Biochemist: The target is an HMA2 domain-containing protein from Treponema sp.: MNISSFFPGRIRIRDEVLKDAEISGALRAAIESHEAIKNIDHNLRTGSVLIEYYVSKLPVEKLLTFQKELMELQQLCEHYNGKDKSAILKKIGELKEKLAL

The starting antibody Fv, with its heavy chain (HC) and light chain (LC) each numbered sequentially, is: VH: DVQLQESGPSLVKPSQTLSLTCSVTGDSIEDGEWSWIRKFPGNRLEYMGYVTDSGSTEYNPSLKSRISITRDTSKNQYYLDLNSVTTEDTATYYCANGDLEYWGQGTLVTVSA VL: DIVLTQSPATLSVTPGNSVSLSCRASQSGYSLLHWYQQKSHESPRLLIKAISTRASGIPSRFSGSGSGTDFTLSINSVETEDFGMYFCQQNGTDNTTFGGGTKLEIK

Structural biologist: Every structure and outcome here is computed, and none comes from a binding measurement.

Biochemist: What does HC Asp99→Ala do?

Structural biologist: It is predicted to be neutral, so the starting design remains the running best. In CDR-H3, Asp99 only grazes target Ser4 and Ser5. Alanine rests against Ser4 and forms a main-chain hydrogen bond with this target strand, but the closer fit brings no clear gain.

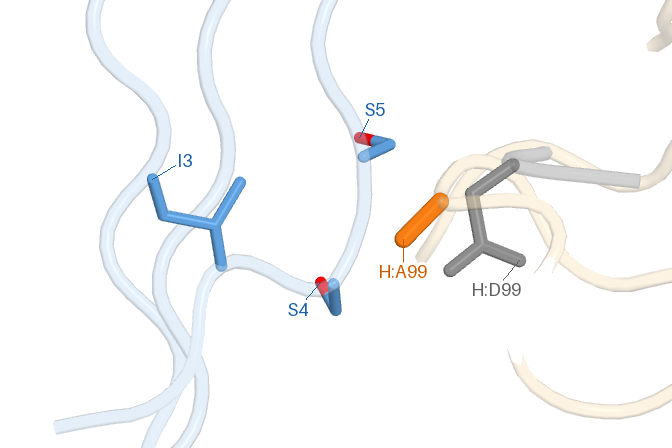
HC Asp99→Ala beside target Ile3, Ser4 and Ser5, with the old side chain gray, the new one orange and the target's residues blue. Throughout, dashed lines are the polar contacts of just the one model drawn; the text counts only contacts that most of the models share.

Biochemist: How about HC Gly32→Asp + LC Leu32→Tyr?

Structural biologist: The pair is predicted to destabilize the complex severely, leaving no reliable binding mode. HC Gly32 lies at the edge of target Arg12, while LC Leu32 nestles against target Phe6, Val60 and Leu64. Tyrosine may be too bulky or polar for that hydrophobic patch, but this variant cannot separate the two changes.

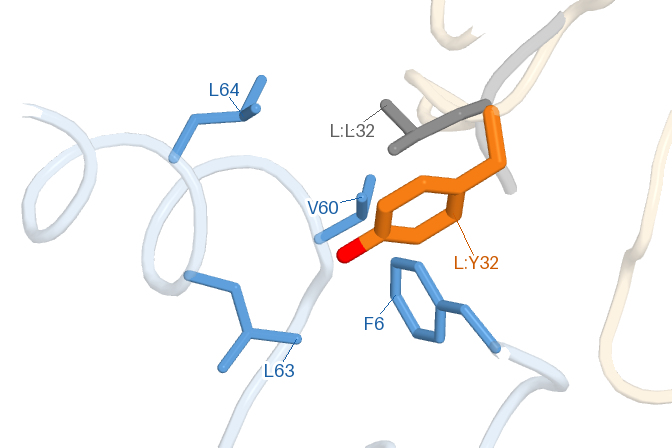
LC Leu32→Tyr, laid onto the earlier pose, near target Phe6, Val60, Leu63 and Leu64.

Biochemist: And HC Glu30→His + HC Asp53→Asn?

Structural biologist: These are expected to reduce affinity sharply, and the antibody's placement becomes uncertain. Originally HC Glu30 forms a salt bridge with target Arg45 and leans on Thr46, and HC Asp53 pairs with target Arg12. Removing both negative charges probably suits this arginine-rich surface poorly.

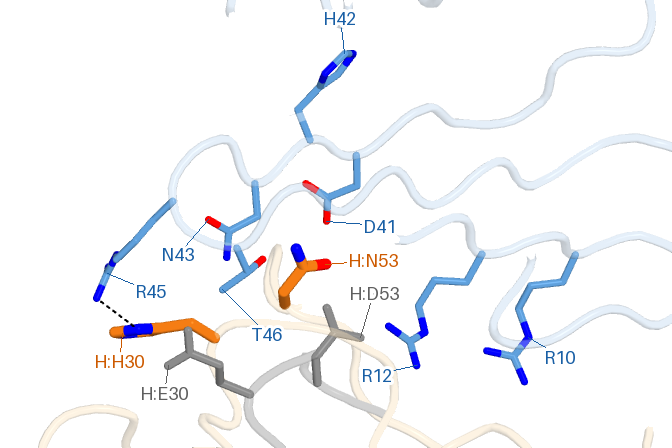
HC Glu30→His + HC Asp53→Asn with target Arg10, Arg12, Arg45 and Thr46.

Biochemist: What happens with HC Ser28→Thr + HC Asp53→Leu?

Structural biologist: Binding is predicted to diminish greatly, again without a dependable docking. HC Ser28 has no lasting contact to lose, whereas leucine cannot replace the salt bridge from HC Asp53 to target Arg12. That lost charge is the common suspect in the last two variants, though neither isolates it.

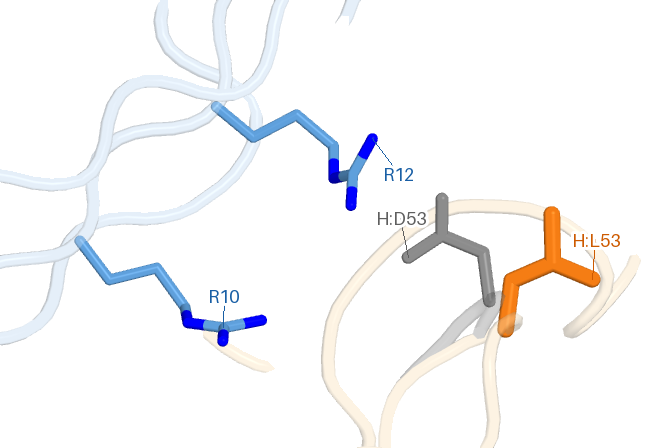
HC Asp53→Leu near target Arg10 and Arg12.

Biochemist: What about LC Thr96→Ile?

Structural biologist: It is predicted to leave binding about the same and is not kept. This CDR-L3 threonine just brushes target Phe7, and isoleucine sits more fully against the ring. The extra hydrophobic contact apparently adds little.

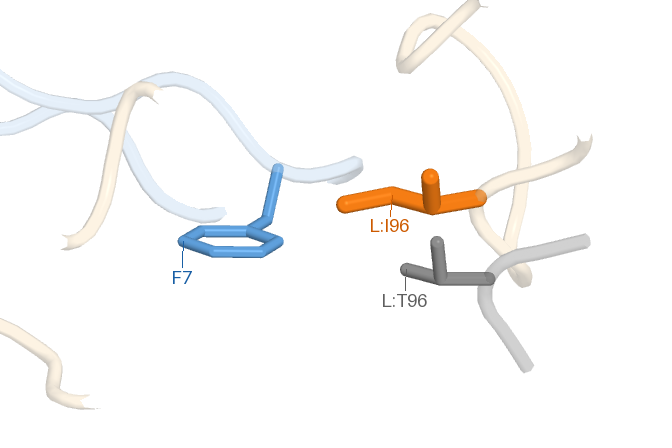
LC Thr96→Ile beside target Phe7.

Biochemist: How does HC Asp31→Glu + LC Gly29→Leu fare?

Structural biologist: It is predicted to be strongly deleterious, and no credible complex emerges. HC Asp31 forms salt bridges with target Arg12 and Arg14, hydrogen-bonds to Ser48 and touches Thr46. Glutamate keeps the charge but may overreach that network. LC Gly29 skims target Val60 and Glu61, where leucine may not fit. Either could be responsible.

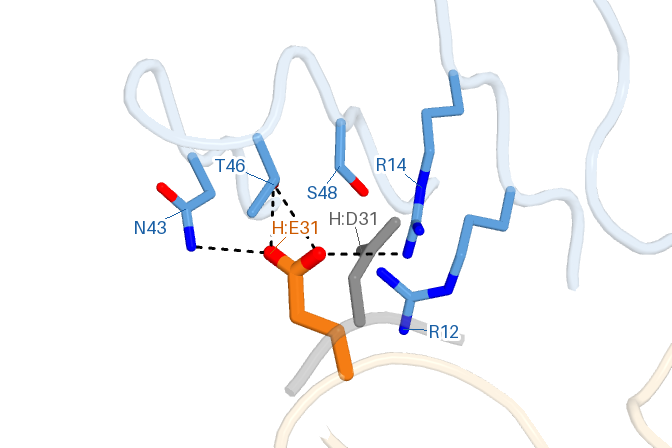
HC Asp31→Glu among target Arg12, Arg14, Thr46 and Ser48.

Biochemist: And HC Asp99→Ala + LC Asn91→Met?

Structural biologist: Together they are predicted to stabilize the complex, and this becomes the running best. HC Ala99 again makes its main-chain bond to target Ser4. LC Asn91 had hydrogen-bonded to the backbone of target Phe6 and touched Phe7; methionine gives up the bond and spreads over Phe6, Phe7 and Pro8. Since alanine alone was neutral, that broader packing may help, by itself or in combination.

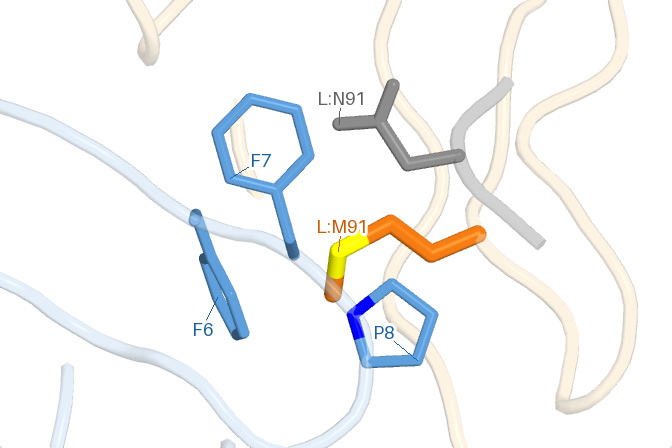
LC Asn91→Met with target Phe6, Phe7 and Pro8.

Biochemist: What comes of LC Tyr30→Leu + LC Ser31→Pro?

Structural biologist: The pair is predicted to be neutral, so the running best stays. Leucine loses the contacts of LC Tyr30 with target Val55 and Ser56, while proline settles on target Phe6 and Val60, where serine only grazed Val60. The antibody shifts, gaining a main-chain bond from LC Gly92 to target Phe6 but losing the HC Asp53 salt bridge and the HC Ala99 bond. Gains and losses seem to cancel.

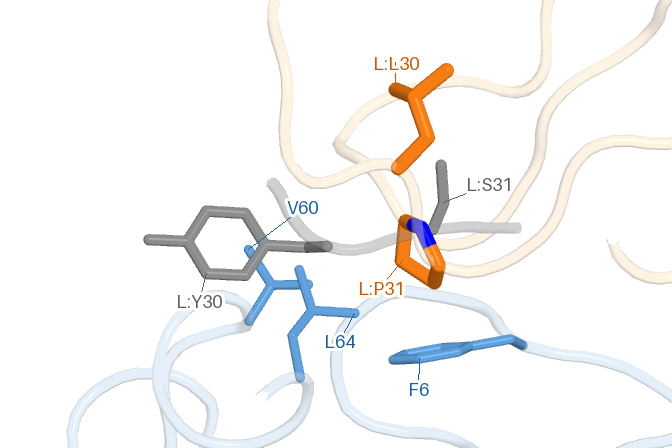
LC Tyr30→Leu + LC Ser31→Pro near target Phe6, Val60 and Leu64, with the old binder laid onto the new pose.

Biochemist: What does HC Glu33→Asp do?

Structural biologist: It is expected to enhance affinity and is carried forward. Like glutamate, this CDR-H1 aspartate hydrogen-bonds to target Ser5, touches Phe7 and forms salt bridges with Arg10 and Arg12. It no longer lies against Arg10, and HC Asp53 gains packing on Arg12. A shorter acid may hold the same partners with less loss of flexibility, though the contacts do not settle the reason.

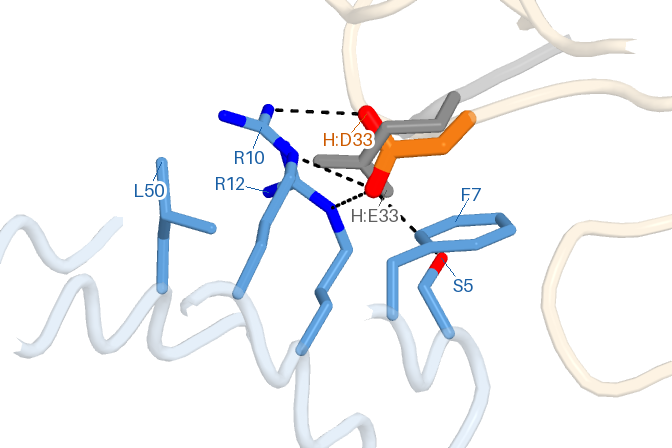
HC Glu33→Asp with target Ser5, Phe7, Arg10 and Arg12.

Biochemist: And LC Thr93→Glu?

Structural biologist: That is predicted to diminish binding, so threonine stays. It makes only glancing contact with target Pro8, and glutamate does likewise with Pro8 and Val55. A charge beside nonpolar residues may be unfavorable, but the contacts explain little, since some are even gained elsewhere.

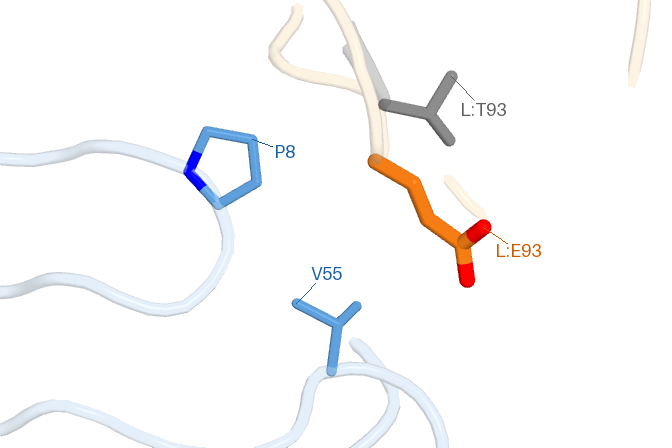
LC Thr93→Glu near target Pro8 and Val55.

Biochemist: How about HC Asn97→Glu + HC Gly98→Tyr?

Structural biologist: A large drop in affinity is expected, with no trustworthy arrangement of the partners. HC Asn97 is just within reach of target Ser4, and HC Gly98 runs alongside Ser4 through Phe7. An aromatic ring could push CDR-H3 off that strand, although the new charge may also contribute.

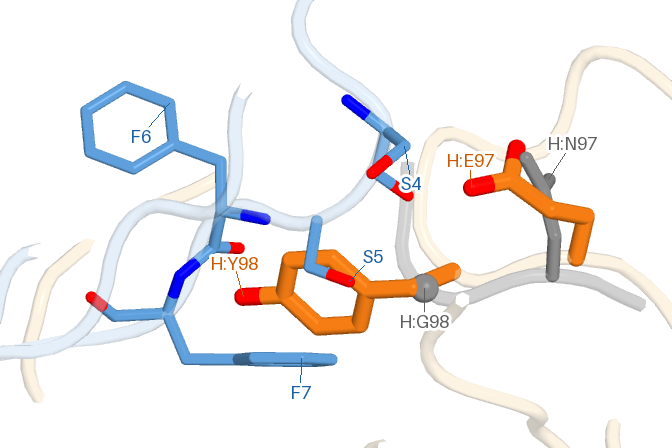
HC Asn97→Glu + HC Gly98→Tyr, laid onto the earlier pose, beside target Ser4, Ser5, Phe6 and Phe7.

Biochemist: What about the reversal, LC Met91→Asn?

Structural biologist: It is predicted to be neutral, and the running best keeps methionine. Asparagine trades packing on target Phe6, Phe7 and Pro8 for its backbone hydrogen bond to Phe6, while LC Leu32 picks up contact with Phe6. In this background the two options appear equivalent.

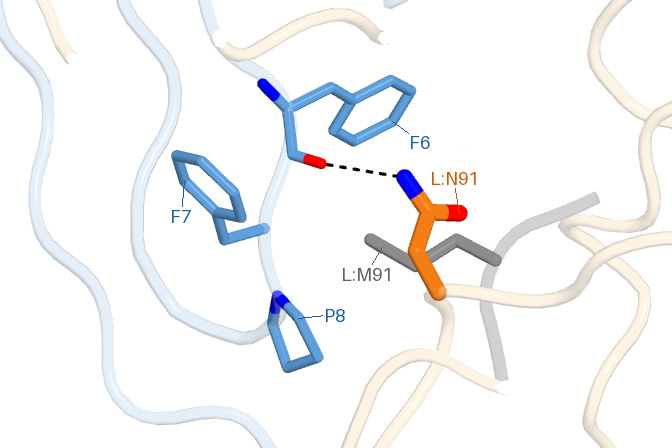
LC Met91→Asn beside target Phe6, Phe7 and Pro8.

Biochemist: And HC Gly32→Asp + LC Met91→Asn?

Structural biologist: This variant is predicted to boost binding and becomes the running best. LC Asn91 again bonds to target Phe6. Where glycine merely skirted target Arg12, HC Asp32 forms salt bridges with Arg12 and Arg14 and hydrogen bonds with Ser4 and Ser5. Its neighbor HC Asp31 switches from Arg12 to Arg45.

The reversal alone was neutral, so the aspartate probably supplies the gain. That also casts suspicion on LC Tyr32 in the earlier pairing, though the background differed.

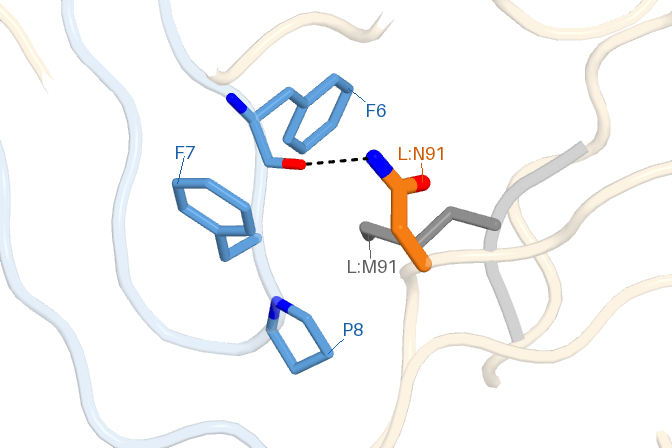
LC Met91→Asn with target Phe6, Phe7 and Pro8.

Biochemist: What happens with LC Gly29→Ala + LC Gly92→Thr?

Structural biologist: They are predicted to destabilize the complex badly, and its geometry becomes unreliable. LC Gly29 makes a main-chain hydrogen bond with target Val60 in the running best, and LC Gly92 sits at the fringe of target Pro8 and Val55. Added side chains may crowd these spots or alter the loops, but the blame cannot be assigned.

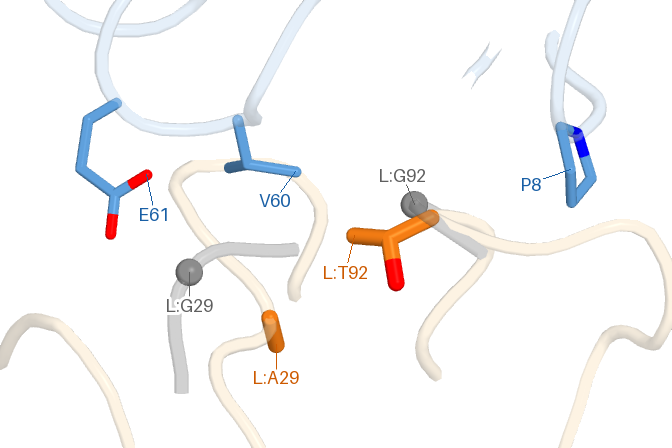
LC Gly29→Ala + LC Gly92→Thr, laid onto the earlier pose, near target Pro8, Val60 and Glu61.

Biochemist: What does LC Tyr30→Leu do alone?

Structural biologist: It is predicted to be highly deleterious. The tyrosine now rests on target Pro59, and leucine finds no stable partner. Across the interface, HC Asp32 loses its bonds to target Ser4, Ser5 and Arg14. The ring may help orient the whole antibody; its loss was tolerated earlier, but alongside LC Pro31 and in a shifted pose.

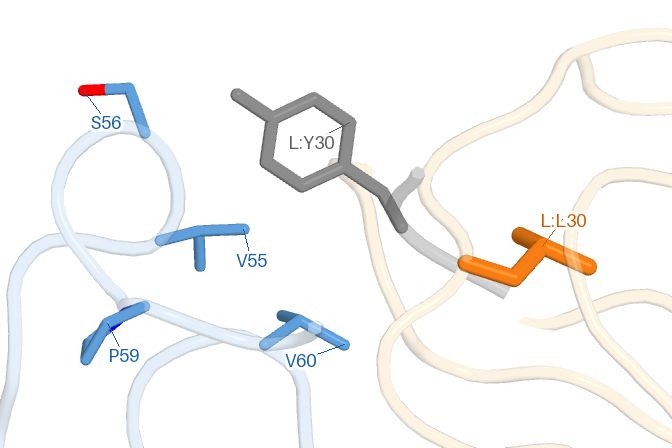
LC Tyr30→Leu near target Val55, Ser56, Pro59 and Val60.

Biochemist: How about HC Leu100→Phe + LC Gly92→Ser?

Structural biologist: The pair is predicted to be beneficial and is carried forward. HC Leu100 had no consistent contact, whereas phenylalanine reaches target Phe7. LC Ser92 stays peripheral, adding a light touch on target Val60 to those on Pro8 and Val55. HC Asn97 and HC Gly98 gain hydrogen bonds to the backbone of target Ser4, although LC Gly29 loses its bond to Val60. Aromatic packing and closer strand pairing are plausible reasons, but neither change is isolated.

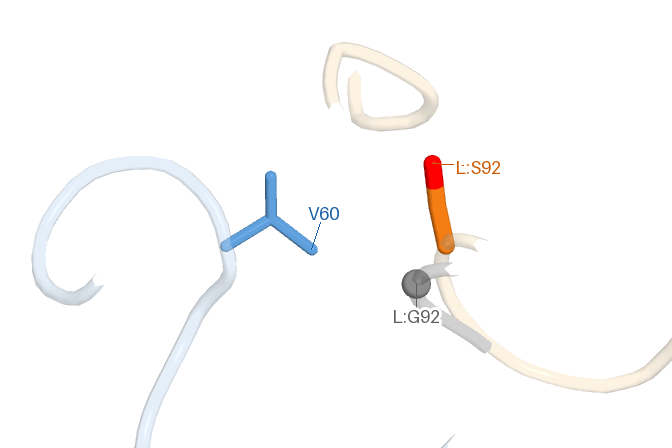
LC Gly92→Ser beside target Val60.

Biochemist: And HC Gly98→Gln + LC Thr93→Met?

Structural biologist: These are expected to reduce affinity substantially. HC Gly98 makes main-chain bonds with target Ser4 and Phe6; glutamine replaces them with a bond to Ser5 and contact with Phe7. LC Met93 adds target Pro8 to threonine's contact with Val55. Meanwhile HC Asp32 lets go of target Ser4 and Arg14, and HC Asp33 of Ser5. Disrupted strand pairing is a likely cause, though methionine cannot be cleared.

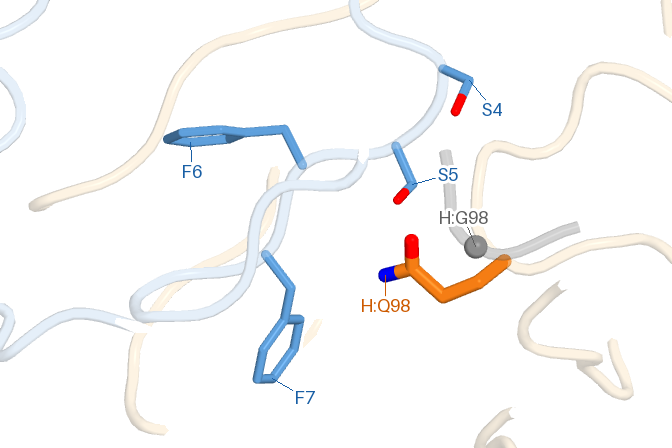
HC Gly98→Gln beside target Ser4, Ser5, Phe6 and Phe7.

Biochemist: Which design is best overall?

Structural biologist: The one carrying HC Gly32→Asp + HC Glu33→Asp + HC Asp99→Ala + HC Leu100→Phe + LC Gly92→Ser, with LC Asn91 restored. It is predicted to bind far better than the start, through a confidently modelled interface.

Its sequence is: VH: DVQLQESGPSLVKPSQTLSLTCSVTGDSIEDDDWSWIRKFPGNRLEYMGYVTDSGSTEYNPSLKSRISITRDTSKNQYYLDLNSVTTEDTATYYCANGAFEYWGQGTLVTVSA VL: DIVLTQSPATLSVTPGNSVSLSCRASQSGYSLLHWYQQKSHESPRLLIKAISTRASGIPSRFSGSGSGTDFTLSINSVETEDFGMYFCQQNSTDNTTFGGGTKLEIK

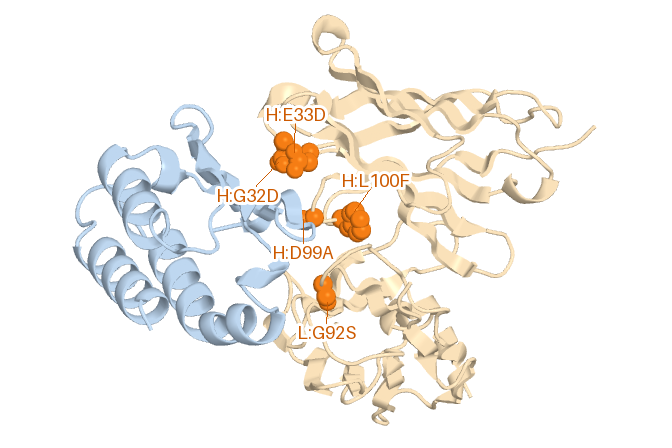
The whole final complex, with the target pale blue, the binder pale orange and side chains that differ from the start as orange spheres.

Biochemist: So what does this target want from a binder?

Structural biologist: The predictions favor short acidic side chains facing target Arg10, Arg12, Arg14 and Arg45, supplied by aspartates at HC 27, 31, 32, 33 and 53. Along target Ser4 to Phe6, they favor the small HC Gly98 and Ala99, which allow main-chain pairing.

Target Phe7 is met by aromatic rings, from HC Tyr47, Tyr50 and Phe100, and the patch of target Phe6, Val60 and Leu64 by LC Leu32. LC 91 accepts asparagine or methionine, while LC Tyr30 is worth keeping.

The predictions argue against glutamate at LC 93. More tentatively, because these changes came in pairs, they disfavor removing the charge at HC 53, enlarging HC Gly98 or LC Gly29, and placing tyrosine at LC 32.